The starting design is a 64-residue minibinder against ModF, a putative molybdenum transport ATP-binding protein from Gammaproteobacteria. Its two strands pair with target strands through backbone hydrogen bonds, while its helix lays aromatic side chains on a largely hydrophobic surface. All structures and binding outcomes here are computed predictions, not measurements.

Target sequence: MSSLHISQGTFRLSDTRTLTIADLTIRAGESWAFVGTNGSGKSALARALAGELPLLKGEYQSDFTRLTRLSFEQLQKLVSDEWQRNNTDLLSPGEEDTGRTTAEIIQDEVKDPARCQRLAERFGITALLNRRFKYLSTGETRKTLLCQALMSEPELLILDEPFDGLDVQSRAQLAALLESLNQQGYTLVLVP

Starting binder: QIKITSGKYLSEEELKKKAKELLKEFKKEYGDYFKNIRILAFASDDDDDDDDLFIFAKYEFINN

The first variant is Tyr59→Gln. The binder's Tyr59 makes a backbone hydrogen bond with target Ser31 and rests against target Trp32, Ala33 and Leu190. The variant is predicted to bind far worse than the start, which remains the baseline. No reliable bound structure emerges, but glutamine probably cannot replace the ring's broad hydrophobic surface.

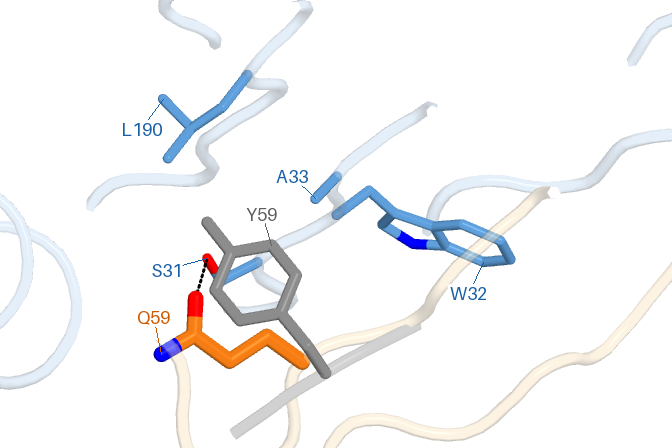
Tyr59→Gln, with the old side chain gray, the new one orange, and target Ser31, Trp32, Ala33 and Leu190 blue. Each close-up shows one of several predicted models, with close polar atoms joined by dashes; the discussion ignores those that don't recur across predictions.

Tyr59→Phe removes just the hydroxyl from that ring beside target Trp32 and Leu190. Predicted binding is better, and this becomes the baseline. Phenylalanine keeps the same contacts, suggesting the site suits a less polar ring. Elsewhere, binder Glu29 and Asn63 gain hydrogen bonds to target Arg171 and Glu179, respectively.

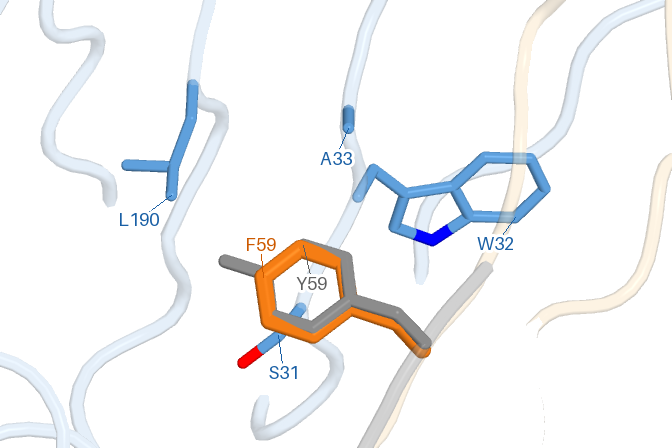
Tyr59→Phe beside target Ser31, Trp32, Ala33 and Leu190.

Ile4→Leu/Ser6→Gly/Phe61→Leu changes two residues without lasting target contacts, plus a ring touching target Leu178, Glu179, Asn182 and Leu188. It is predicted to bind far worse. Leucine reaches only Leu178 and Glu179, and the newly gained hydrogen bonds disappear. An underfilled site is plausible, though the other mutations may contribute.

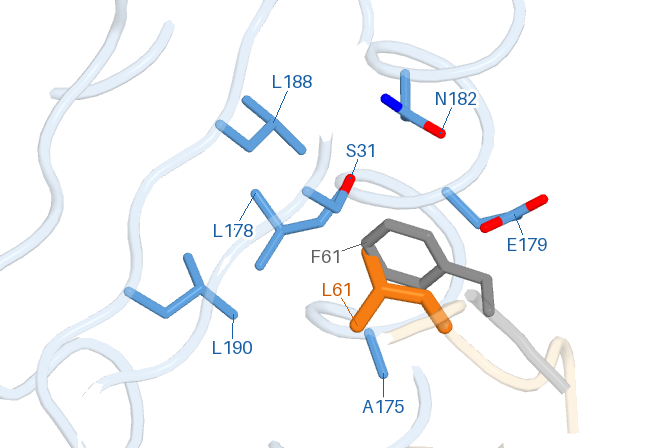
Phe61→Leu among target Leu178, Glu179, Asn182 and Leu188.

In Ala43→Val/Asp51→Asn/Phe56→Met, the original alanine meets target Ile21, the aspartate has no regular partner, and the phenylalanine touches target Ile21, Leu24, Trp32, Phe34 and Leu45. The prediction is for worse binding. Valine only grazes target Leu19 and Thr20, methionine loses Ile21 and Leu45, and binder Phe42 loses its backbone bond to target Ala22. Valine may be crowding the paired strands.

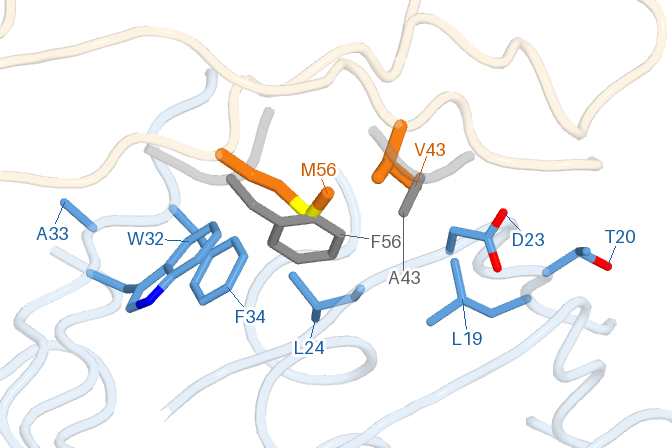
Phe56→Met and Ala43→Val with target Leu19, Thr20, Leu24, Trp32 and Phe34.

Phe54→Tyr/Phe59→Tyr/Phe61→Tyr adds hydroxyls to the rings near target Gly41, Trp32 and Leu188, respectively. The combination is predicted to bind worse. Binder Tyr54 gains a hydrogen bond to the backbone of target Asn38, while binder Tyr61 trades target Leu188 for Ser31. Undoing the earlier gain at position 59 probably explains some of the decline.

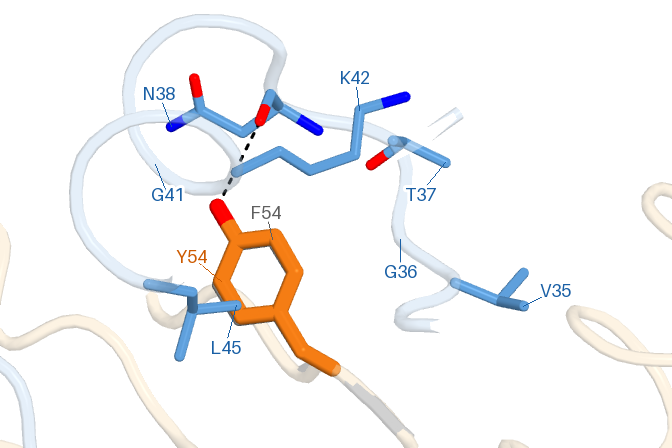
Phe54→Tyr near target Gly36, Asn38, Gly41, Lys42 and Leu45.

Ala43→Pro replaces the methyl group that meets target Ile21. Modelled binding is far worse. Proline makes no lasting contact, and its neighbors Phe42 and Ser44 lose their backbone bonds to target Ala22 and Thr20. Its constrained backbone likely distorts the strand.

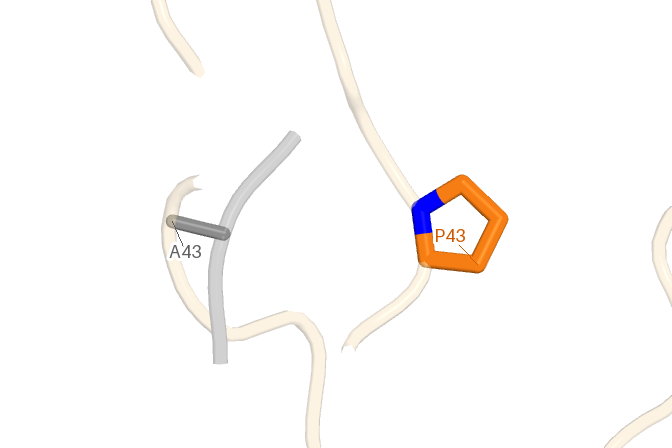
Ala43→Pro, with the old binder laid onto the new pose.

Phe54→Tyr/Phe59→Asn alters one ring beside target Gly41 and Leu45 and another beside target Trp32 and Leu190. This pair is predicted to bind far worse, and the binder cannot be placed with confidence. The earlier glutamine result points to loss of the ring at 59 as the likelier cause.

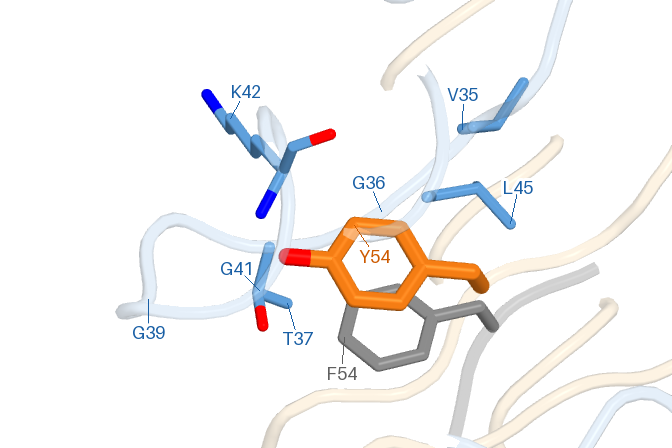
Phe54→Tyr with target Val35, Gly36, Gly41, Lys42 and Leu45.

Next is Phe26→Ile/Tyr30→Asp/Ala43→Ser. On the binder's helix, Phe26 covers target Ala33, Val35 and Pro192, and Tyr30 meets target Phe163 and Pro192; the strand's alanine touches target Ile21. Predicted binding is far worse, with no dependable structure to inspect. Removing both rings and putting a charge by hydrophobic residues could be costly, but the effects cannot be separated.

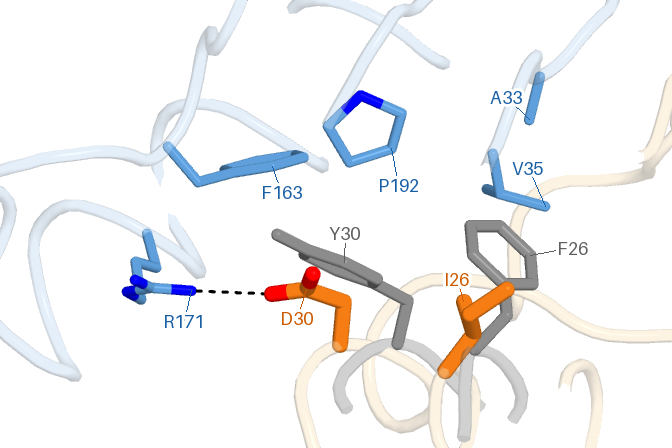
Tyr30→Asp and Phe26→Ile near target Ala33, Val35, Phe163 and Pro192.

Phe26→Asn changes only the ring over target Ala33, Val35 and Pro192. It too is predicted to bind far worse. Asparagine keeps Val35 and hydrogen-bonds to the backbone of target Gly36, which apparently cannot repay the lost hydrophobic contact.

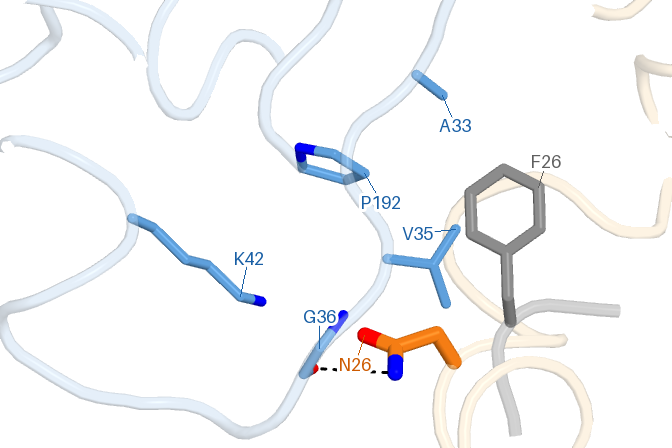
Phe26→Asn beside target Ala33, Val35, Gly36 and Pro192.

Ala43→Tyr puts a ring where alanine meets target Ile21. Binding is expected to be far worse. Tyrosine leans on target Leu19 instead, and the same backbone bonds vanish as with proline. There seems to be little room here if the strands are to stay paired.

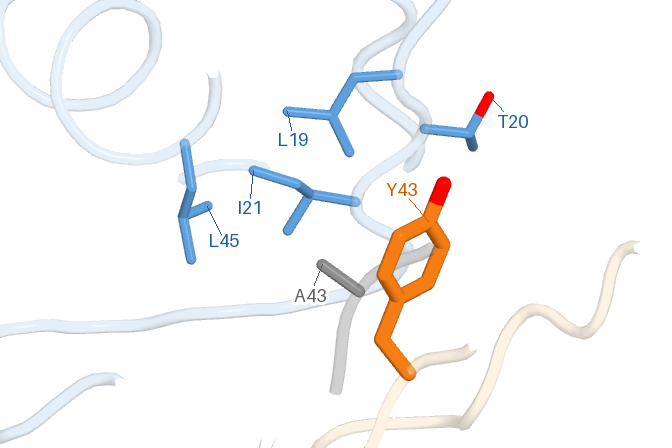
Ala43→Tyr with target Leu19, Thr20, Ile21 and Leu45.

Ala41→Ser/Asp46→Ser replaces an alanine touching target Leu24 and an aspartate hydrogen-bonded to target Thr18. The variant is predicted to bind better, and both mutations join the baseline. Binder Ser41 bonds to the backbone of target Asp23, while binder Ser46 keeps the backbone pairing with Thr18 and also bonds to that backbone through its side chain. Small hydroxyl groups may secure the strand's ends, though neither mutation is tested alone.

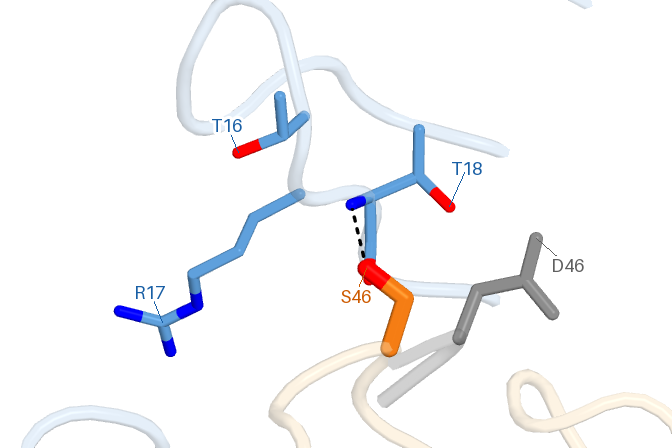
Asp46→Ser alongside target Thr16, Arg17 and Thr18.

Leu40→Met/Phe54→Tyr/Ala57→Leu changes a leucine against target Trp32, the ring near target Gly41, and an alanine whose backbone pairs with target Ala33. Predicted binding is better, so all three carry forward. Methionine keeps Trp32, tyrosine trades target Lys42 for Asn38, and the new leucine adds side-chain contact with target Ala33 and Val35. That added hydrophobic packing is a plausible contributor, but the credit belongs to the set.

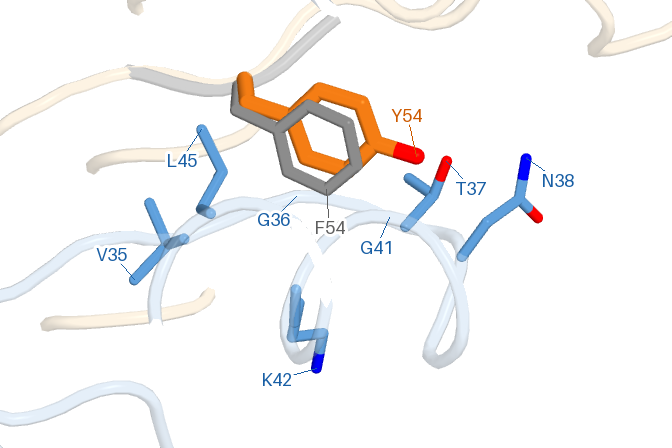
Phe54→Tyr among target Val35, Gly36, Asn38, Gly41 and Leu45.

Lys18→Ile/Lys58→Leu replaces one lysine with no steady partner and another that lies against target Trp32 and forms a salt bridge with target Glu30. Predicted binding is about the same, and the baseline stays. Isoleucine brushes target Thr37, while leucine still touches Glu30 and Trp32, suggesting the salt bridge adds little.

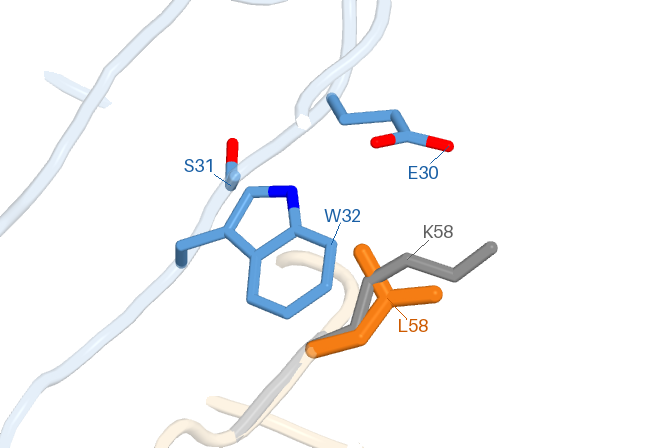
Lys58→Leu beside target Glu30, Ser31 and Trp32.

Met40→Glu/Lys58→Leu/Asn63→Ser alters two neighbors of target Trp32 and an asparagine hydrogen-bonded to target Glu179. The binding prediction hardly moves. Glutamate and leucine both keep Trp32, while serine only skims target Glu179 and Gln183. The lost bonds may matter little, or be offset by a new salt bridge from binder Asp47 to target Arg17.

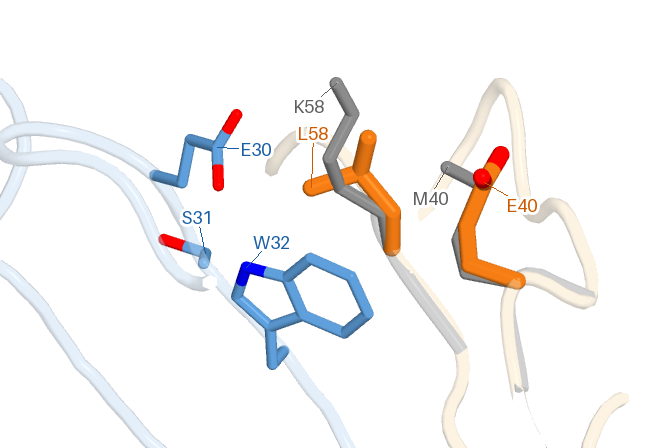
Lys58→Leu and Met40→Glu with target Glu30, Ser31 and Trp32.

Phe56→Arg/Leu57→Phe/Phe61→Tyr changes residues lying against target Phe34, Ala33 and Leu188, respectively. This variant is predicted to bind far worse. Arginine loses target Ile21 and Leu45, the new phenylalanine's side chain misses Ala33, and tyrosine misses Leu188. A charge in hydrophobic surroundings is one likely cost, and bulk at 57 could be another.

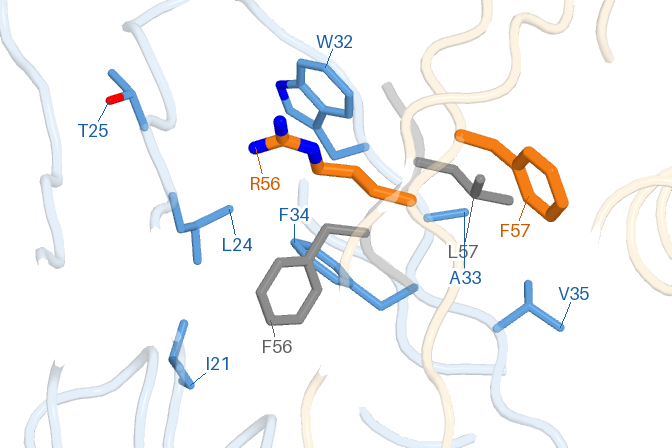
Phe56→Arg and Leu57→Phe near target Leu24, Trp32, Ala33, Phe34 and Val35.

Phe56→Ser removes the ring touching target Ile21, Leu24, Trp32, Phe34 and Leu45. Surprisingly, predicted binding is essentially unchanged. Serine retains only Trp32 and Phe34, and binder Tyr54 gains a hydrogen bond to the backbone of target Gly41. The contacts do not readily explain this tolerance.

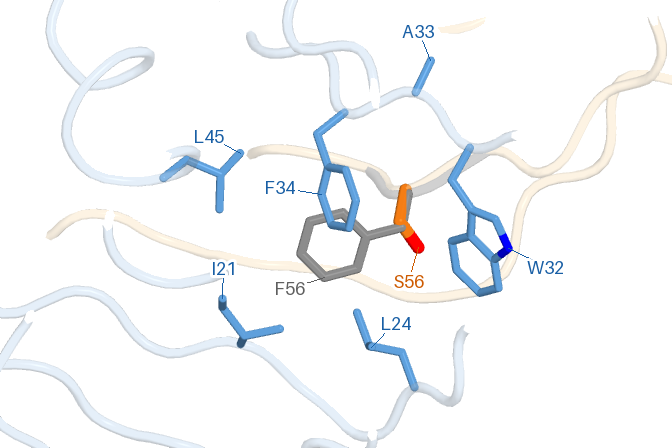
Phe56→Ser among target Ile21, Leu24, Trp32, Phe34 and Leu45.

Lys58→Leu now appears alone, replacing the lysine beside target Glu30 and Trp32. It is predicted to bind about as well as the baseline. Leucine keeps both neighbors without the salt bridge, strengthening the inference that this charge is dispensable.

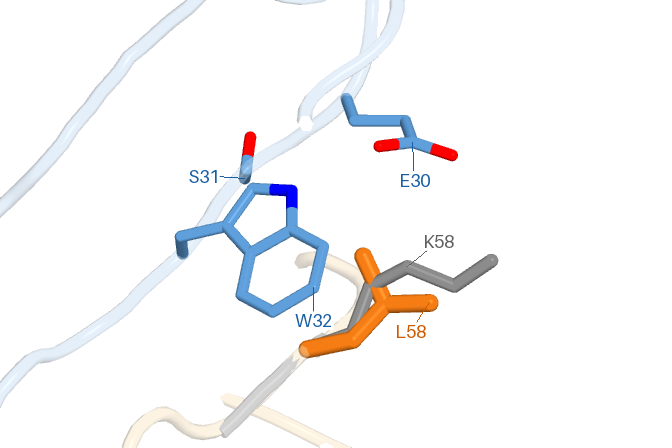
Lys58→Leu next to target Glu30, Ser31 and Trp32.

Glu29→Leu/Asp48→Glu/Phe56→Leu changes the salt-bridge partner of target Arg171, a loop residue without lasting contacts, and the ring by target Phe34. Modelled binding stays about level. Binder Leu29 and Glu48 lightly touch target Arg171 and Thr16, respectively, and binder Leu56 keeps target Leu24 and Phe34. Neither that salt bridge nor the ring appears essential.

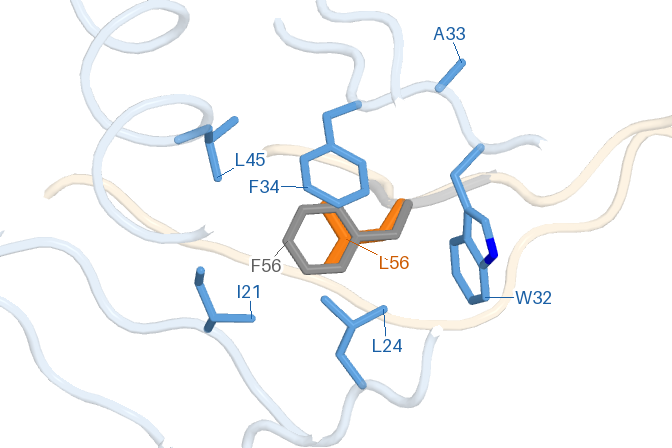
Phe56→Leu with target Ile21, Leu24, Trp32, Phe34 and Leu45.

The best design carries Leu40→Met/Ala41→Ser/Asp46→Ser/Phe54→Tyr/Ala57→Leu/Tyr59→Phe. It is predicted to bind far better than the start, with a confidently modelled interface.

Final binder: QIKITSGKYLSEEELKKKAKELLKEFKKEYGDYFKNIRIMSFASDSDDDDDDLYIFLKFEFINN

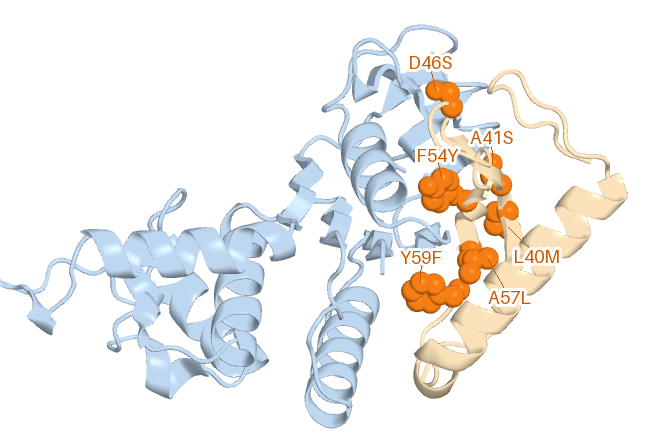
The final complex, with the target pale blue, the binder pale orange, and side chains that differ from the start as orange spheres.

Against this target, the predictions favor intact strand pairing supported by well-placed hydrophobic rings. The clearest anchors are binder Phe59, against target Trp32 and Leu190, and binder Phe26, against target Val35 and Pro192. Binder Phe61 also looks worth keeping, though it changes only alongside other residues. With the same caveat, the predictions favor serines at binder positions 41 and 46, and Met40, Tyr54 and Leu57 as a group.

The salt bridges from binder positions 29 and 58 appear optional, and position 56 accepts smaller neutral side chains despite its extensive contacts. The changes to avoid, on these predictions, are polar replacements for the rings at 26 and 59, bulk or proline in place of alanine at 43, and probably arginine at 56.